The starting design is a nanobody of 126 residues, modelled against the addiction module toxin RelE from Actinomycetes. All the structures and binding outcomes that follow come from computation, and none is a measurement.

Target sequence: MVTRKLKPAKVLQLARKAAREHGASIEEDPARGKGSHRLFHVRDRETGDHLASFTLTGHQRELSWMVLRSIETQLASIFGEKWMEEK

Starting nanobody: EVQLVESGGGLVQAGDSLRLSCTASGRIPSFYFRAWFRQAPGKEREFVSVILLANGATDYADSVRGRFSISADSAKNTVYLQMNSLKPEDTAVYYCAVFDPADVGGEFTAKAAQHWGQGTQVTVSS

Folding the sequences together gives this model.
Amino acid sequence: MVTRKLKPAKVLQLARKAAREHGASIEEDPARGKGSHRLFHVRDRETGDHLASFTLTGHQRELSWMVLRSIETQLASIFGEKWMEEK
Amino acid sequence: EVQLVESGGGLVQAGDSLRLSCTASGRIPSFYFRAWFRQAPGKEREFVSVILLANGATDYADSVRGRFSISADSAKNTVYLQMNSLKPEDTAVYYCAVFDPADVGGEFTAKAAQHWGQGTQVTVSS
Repeated sequence: MVTRKLKPAKVLQLARKAAREHGASIEEDPARGKGSHRLFHVRDRETGDHLASFTLTGHQRELSWMVLRSIETQLASIFGEKWMEEK
Repeated sequence: EVQLVESGGGLVQAGDSLRLSCTASGRIPSFYFRAWFRQAPGKEREFVSVILLANGATDYADSVRGRFSISADSAKNTVYLQMNSLKPEDTAVYYCAVFDPADVGGEFTAKAAQHWGQGTQVTVSS
């Protein structure tokens, strides 16, 4: 009902859970990360094909609602709508 | 290189409406944010509104919620700010801005914006 603000670590945790449920894996790309920005790739576990990428800030603070909606939308084609909602 | 151009400002009376436009001259990813800020004389730039083009999500500062509406026309690479029920305290230079989501933490701050327009003046007389 009410969408909670989440920290980057929790977003990553939810993304890894969604990836497992959809036959995908998530790997960090440290070579292309920049400063506090961390780049992640979503890949098909069987083929290794790149499915998507997304970026998280390295800061520990809760992310704004708008940032969470952006990440949720970026990965929805793989993880389904509202994959960031627990349950 | 992205350039942003605001237009639509002017002098109006309290209670009037005004629509601002912000056209971009380059590619902005749909998951980036397009935002409006404003700066009144003697004050810092403050957040007004934001839209995420990828899914149409929006947010507003409390001082304008219910009176202002942000929208977009992706074909024209333009975002709009419809300002209704204008008050003298809305007098400011209005700026549009672009944000990379990775640069935004818990709130939208002027320092995190990647690009700014030159601004358009809105003056609301009592």

Numbering runs sequentially along each chain, not by an antibody scheme. The nanobody sits mainly on a helical stretch of the target, from Trp65 to Gln74. Its Phe33, Val50, Ala57, Asp59 and Phe108 gather around the target's Met66, while its Phe31, Leu52, Asn55, Pro101 and Val104 meet other helix residues. CDR3 also reaches the target's His37 and Thr55, on strands, and Ser64, in the loop before the helix.

Each step introduces one or more mutations into the running best, which begins as this design.

## Step 1: Position 52

Assuming the binder acquires methionine in place of Leu52, the complex is predicted to be about as stable as before. This CDR2 leucine rests against the target's Arg69 and Ser70, and methionine does too. Either hydrophobic side chain seems able to cover the patch, and leucine stays.

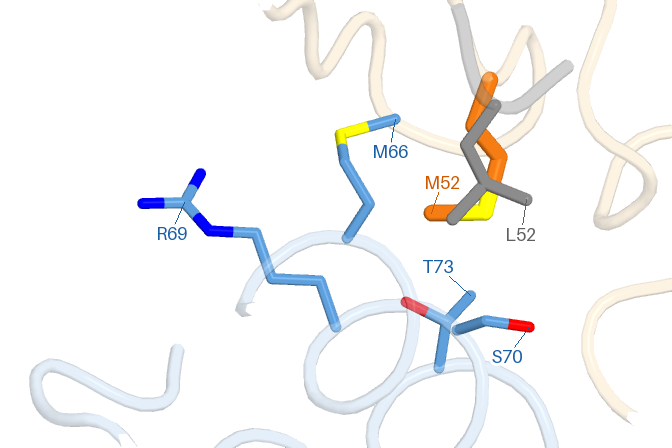
Methionine in place of Leu52 near the target's Met66, Arg69, Ser70 and Thr73, with the old side chain gray, the new one orange and target residues blue. These views use one predicted model apiece and draw its polar contacts as dashes; the text counts only contacts that most of the models share.

## Step 2: Positions 55, 102 and 108

For alanine in place of Asn55, glutamate in place of Ala102 and aspartate in place of Phe108, predicted binding is lower. Beforehand, Asn55 hydrogen-bonds to the target's Thr73, Ala102 lies against its His37 and Thr55, and Phe108 covers its Met66. The variant cannot be placed reliably, so its contacts are unknown. Putting a charge where a ring meets methionine is plausibly costly, but no mutation is isolated, and all are dropped.

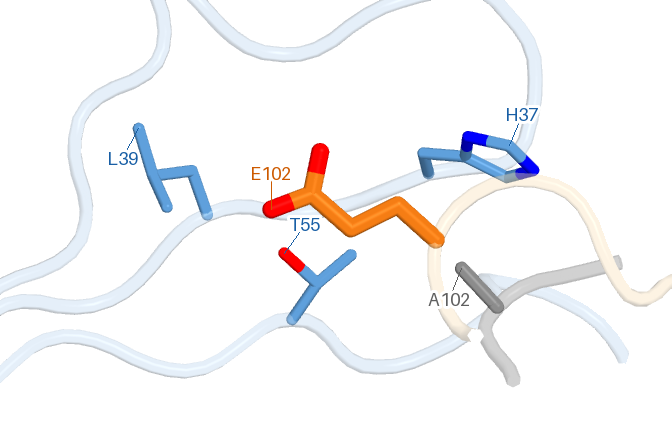
Glutamate in place of Ala102, laid onto the earlier design's pose, near the target's His37, Leu39 and Thr55.

## Step 3: Position 106

With serine in place of Gly106, modelled binding is tentatively unchanged. Both residues only graze the target's Lys5 and its loop from Glu62 to Ser64. The added hydroxyl finds no steady partner at this edge of CDR3, and glycine remains.

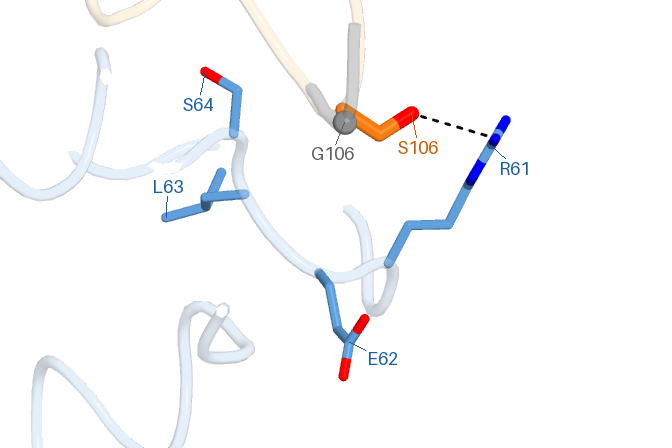
Serine in place of Gly106 beside the target's Arg61, Glu62, Leu63 and Ser64.

## Step 4: Position 31

If the binder takes tyrosine in place of Phe31, the complex is expected to be roughly as stable. Either CDR1 residue leans on the target's Gln74 and hydrogen-bonds through its backbone to the target's Ser70. The hydroxyl adds no contact, and the running best keeps phenylalanine.

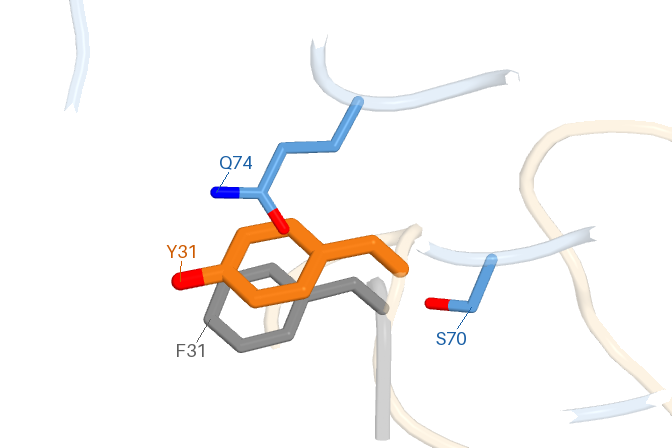
Tyrosine in place of Phe31 beside the target's Ser70 and Gln74.

## Step 5: Position 55

For aspartate in place of Asn55, computed binding is higher. This CDR2 residue gives up a hydrogen bond to the target's Thr73 and instead settles against the target's Arg69, forming a salt bridge. Since the two side chains are almost the same size, the negative charge is the likely source of the gain. This variant becomes the running best.

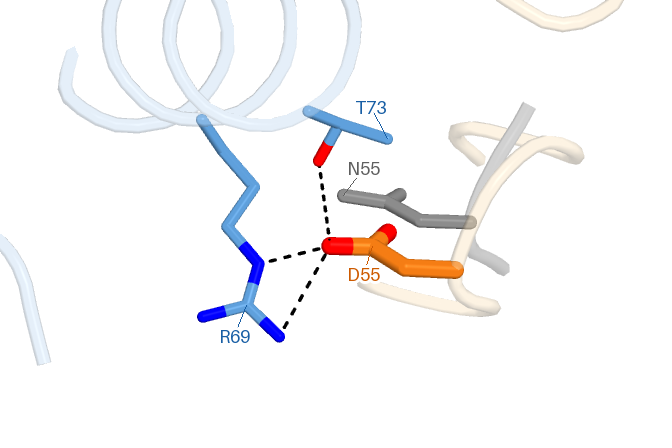
Aspartate in place of Asn55 with the target's Arg69 and Thr73.

## Step 6: Positions 31, 58 and 106

After threonine in place of Phe31, leucine in place of Thr58 and lysine in place of Gly106, predicted binding is tentatively reduced. Thr31 preserves the contacts with the target's Ser70 and Gln74. Position 58 still only brushes the target's Trp65 and Met66, and position 106 stays peripheral, now also near the target's Lys5. The contacts do not explain the decline, and the running best stands.

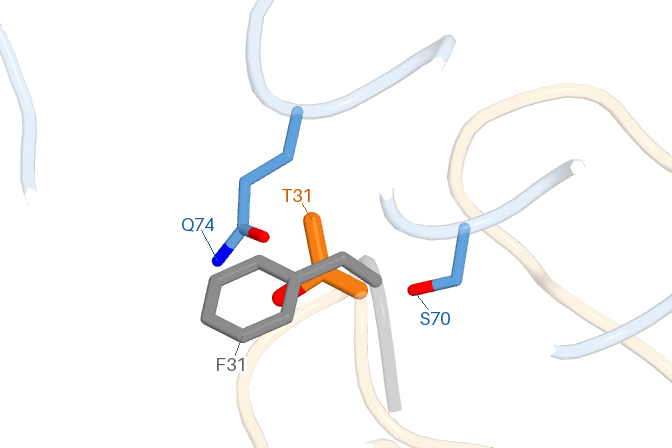
Threonine in place of Phe31 beside the target's Ser70 and Gln74.

## Step 7: Positions 31, 55 and 57

Assuming the binder acquires asparagine in place of Phe31, valine in place of Asp55 and leucine in place of Ala57, the modelled complex is far less stable. Asn31 hydrogen-bonds to the target's Gln74, but Val55 rests on its Thr73 with no salt bridge to Arg69. Leu57 trades the target's Trp65 for Arg69.

Nearby, the binder's Asp59 loses its hydrogen bond to the target's Trp65 and its contact with Met66, and the binder's Phe33 leaves the target's Ser70. The missing charge and extra bulk in CDR2 may both contribute. Nothing is carried forward.

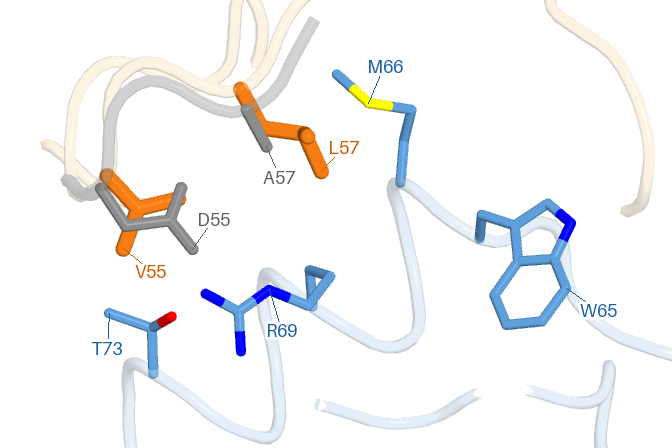
Leucine in place of Ala57 and valine in place of Asp55, with the target's Trp65, Met66, Arg69 and Thr73.

## Step 8: Positions 31, 55 and 104

For arginine in place of Phe31, serine in place of Asp55 and isoleucine in place of Val104, expected binding is lower. Arg31 retains the target's Gln74 but loses the backbone bond to Ser70. Ser55 touches the target's Arg69 and Thr73 without a salt bridge, while Ile104 still meets its Val67.

The binder's Phe33 also slips off the target's Val67, and hydrogen bonds to the target's Trp65 and His37 disappear. With so many losses, no single cause stands out. The variant is set aside.

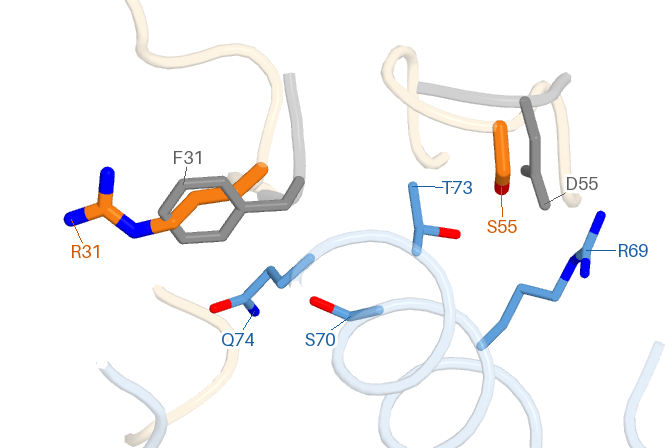
Serine in place of Asp55 and arginine in place of Phe31, with the target's Arg69, Ser70, Thr73 and Gln74.

## Step 9: Positions 31, 103 and 106

With tryptophan in place of Phe31, asparagine in place of Asp103 and serine in place of Gly106, computed binding is tentatively reduced. Trp31 extends its reach to the target's Thr73, the binder's Ala57 gains the target's Arg69, and Ser106 remains marginal. However, Asn103 loses aspartate's hydrogen bond to the target's His37, and the binder's Asp59 lets go of the target's Trp65 and Met66. These losses may outweigh the added packing, and none of the mutations is kept.

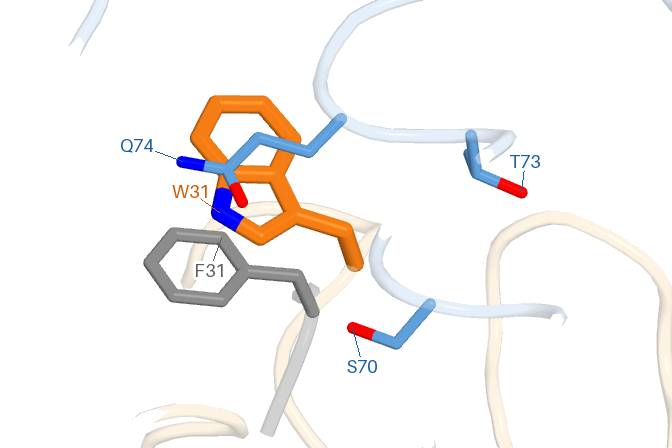
Tryptophan in place of Phe31 beside the target's Ser70, Thr73 and Gln74.

## Step 10: Positions 31, 51 and 106

Given glutamate in place of Phe31, valine in place of Ile51 and alanine in place of Gly106, the complex is predicted to be about as stable. Glu31 holds the same contacts with the target's Ser70 and Gln74, suggesting that a ring is not essential here. Val51 and Ala106, like the residues they replace, hardly reach the target. The running best is unchanged.

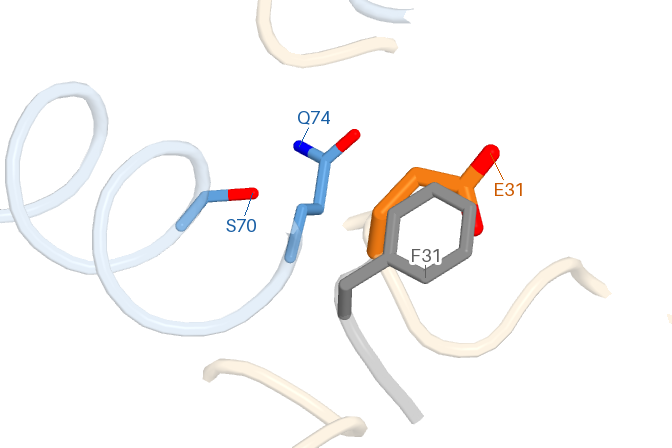
Glutamate in place of Phe31 beside the target's Ser70 and Gln74.

## Step 11: Position 51

For phenylalanine in place of Ile51, modelled binding is steady. Either residue makes only glancing contact with the target's Met66, so the larger ring apparently adds little to the interface. Isoleucine stays.

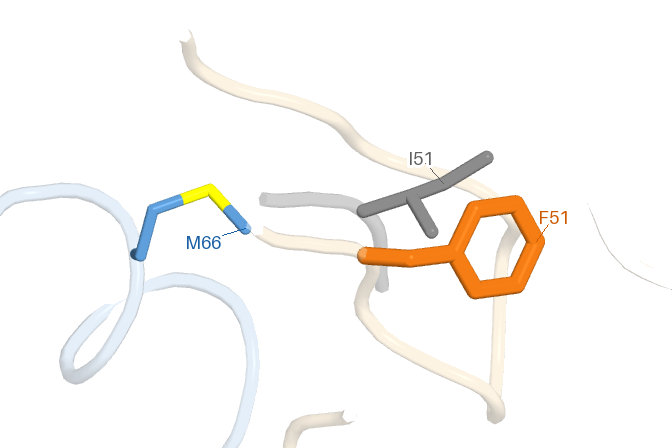
Phenylalanine in place of Ile51 near the target's Met66.

## Step 12: Position 33

With tyrosine in place of Phe33, predicted binding is tentatively reduced, and by a wide margin. This CDR1 phenylalanine nestles against the target's Met66, Val67 and Ser70, whereas the variant has no dependable binding position. The same added hydroxyl is tolerated at position 31, but in this central, largely nonpolar spot it probably lacks room or a partner. Phenylalanine is retained.

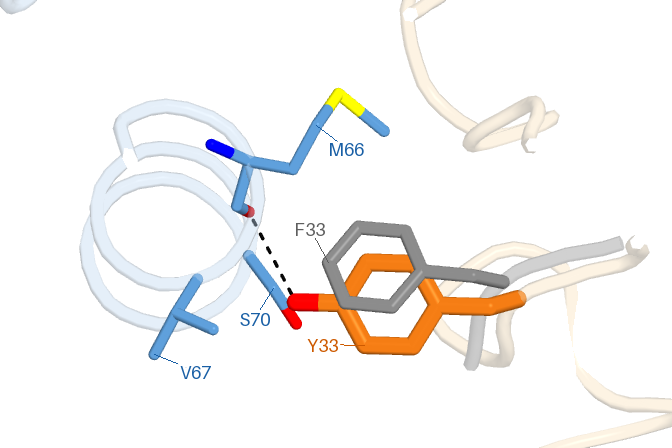
Tyrosine in place of Phe33 with the target's Met66, Val67 and Ser70.

## Step 13: Position 106

Assuming the binder acquires histidine in place of Gly106, the computed complex is about as stable as before. Where glycine skims the target's loop, histidine lies against its Arg61 and hydrogen-bonds to both that residue and the backbone of Glu62. Such bonds at an exposed edge may simply replace bonds to water. Glycine remains in the running best.

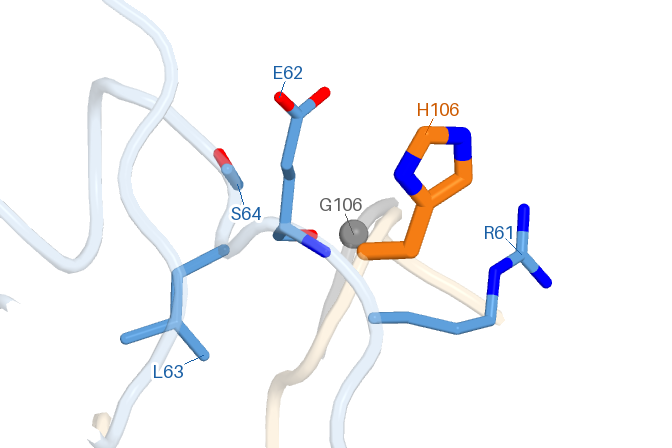
Histidine in place of Gly106 beside the target's Arg61, Glu62, Leu63 and Ser64.

## Step 14: Position 104

For tyrosine in place of Val104, expected binding is much lower. This CDR3 valine fits against the target's Val67, and with tyrosine the nanobody cannot be positioned with confidence. Isoleucine preserves that contact in step 8, so the space may admit a branched aliphatic side chain but not a large ring. Valine stays.

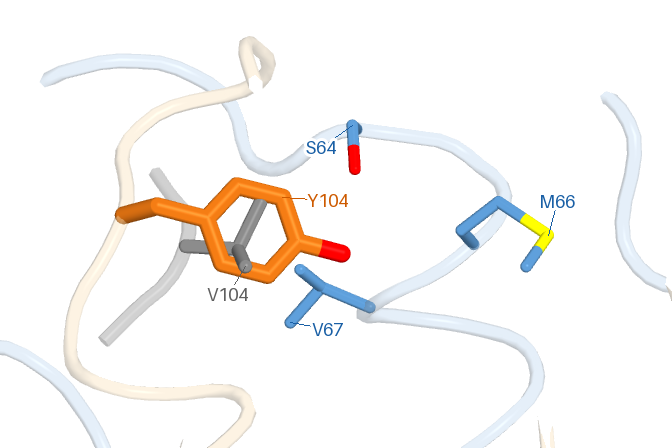
Tyrosine in place of Val104 with the target's Ser64, Met66 and Val67.

## Step 15: Position 108

With alanine in place of Phe108, modelled binding is tentatively reduced, and sharply so. The ring covers the target's Met66, and without it no reliable arrangement emerges, as in step 2 where aspartate occupies this position. Phenylalanine likely supplies needed hydrophobic bulk and may also brace CDR3. It is kept.

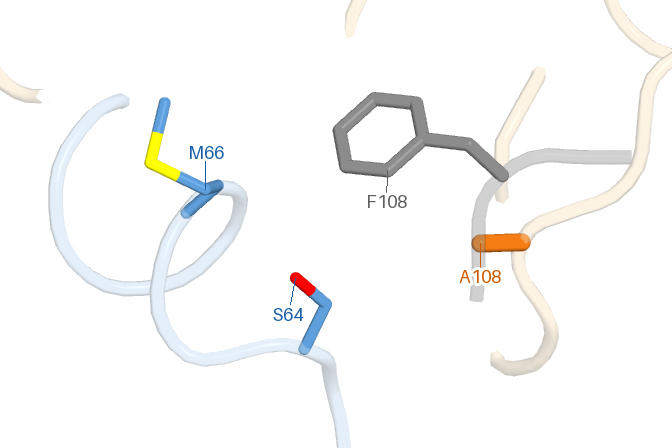
Alanine in place of Phe108, laid onto the earlier design's pose, near the target's Ser64 and Met66.

## Step 16: Positions 99, 102 and 106

If the binder takes leucine in place of Phe99, threonine in place of Ala102 and threonine in place of Gly106, the complex is predicted to be more stable. Ala102 touches the target's Thr55 and makes a backbone hydrogen bond to its His37. Thr102 gives up that bond but spreads across the target's His37, Thr55, Leu56 and Thr57, and hydrogen-bonds to Thr55. Its methyl and hydroxyl groups seem suited to this partly polar strand surface.

Thr106 bonds to the backbone of the target's Glu62, while position 99 has no lasting target contact before or after. The binder's Asp55 and Ala57 also gain the target's Thr73 and Arg69, respectively. The credit cannot be divided, and all three mutations enter the running best.

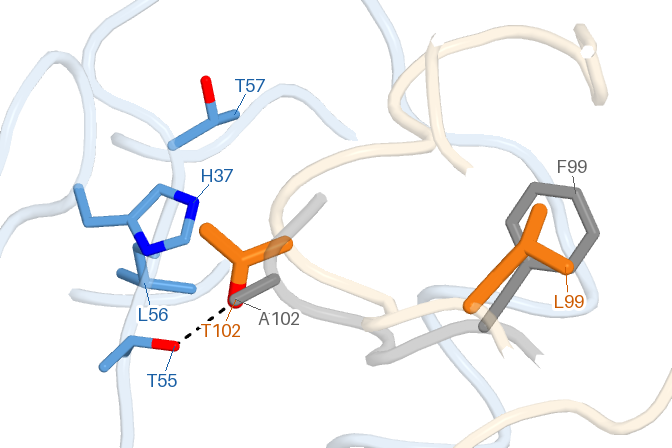
Threonine in place of Ala102 and leucine in place of Phe99, with the target's His37, Thr55, Leu56 and Thr57.

## Step 17: Positions 31, 51 and 58

For valine in place of Phe31, glycine in place of Ile51 and isoleucine in place of Thr58, computed binding is far lower. Val31 keeps the contacts with the target's Ser70 and Gln74, positions 51 and 58 remain marginal, and the binder's Asp55 even gains a hydrogen bond to the target's Thr73. The contacts leave the drop unexplained. Glycine might weaken the support beneath CDR2, which the hydrophobic valine and phenylalanine could maintain. The mutations are discarded.

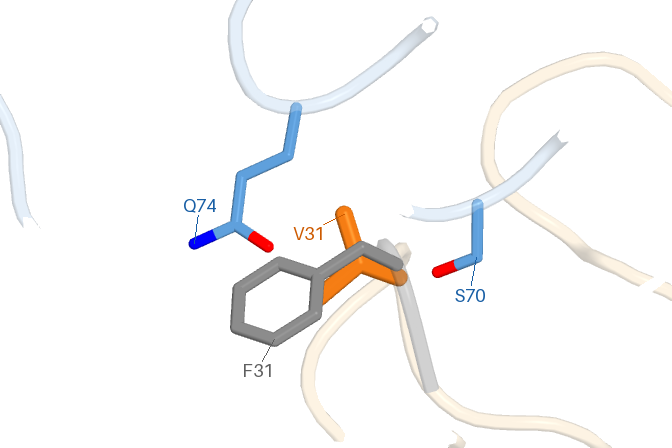
Valine in place of Phe31 beside the target's Ser70 and Gln74.

## The resulting design

The best design overall comes from step 16 and differs from the start by Asp55, Leu99, Thr102 and Thr106. It is predicted to bind far better than the starting nanobody, with moderate confidence in the modelled interface.

Final nanobody: EVQLVESGGGLVQAGDSLRLSCTASGRIPSFYFRAWFRQAPGKEREFVSVILLADGATDYADSVRGRFSISADSAKNTVYLQMNSLKPEDTAVYYCAVLDPTDVGTEFTAKAAQHWGQGTQVTVSS

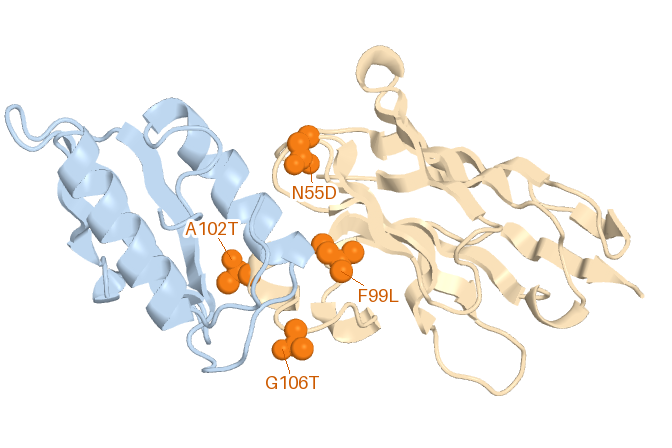
The whole final complex, with the target pale blue, the binder pale orange and the side chains that differ from the start as orange spheres.

## What this target wants from a binder

The predictions favor a closely fitted hydrophobic center over the target's Met66 and Val67, carried by phenylalanine at binder positions 33 and 108 and valine at 104. They disfavor a hydroxyl on the ring at 33, a large aromatic at 104 and removal of the ring at 108.

Around that center, they favor aspartate at binder position 55 to pair with the target's Arg69, and leucine or methionine at 52. The best design also keeps a small alanine at 57, with Asp59 and Asp103 hydrogen-bonding to the target's Trp65 and His37. Threonine at 102 appears to suit the target's strands, though its support comes only in combination with Leu99 and Thr106.

Binder positions 31, 51 and 106 accept several side chains with little predicted change. Even so, glycine at 51 deserves caution, and extra hydrogen bonds at the rim do not by themselves raise predicted binding.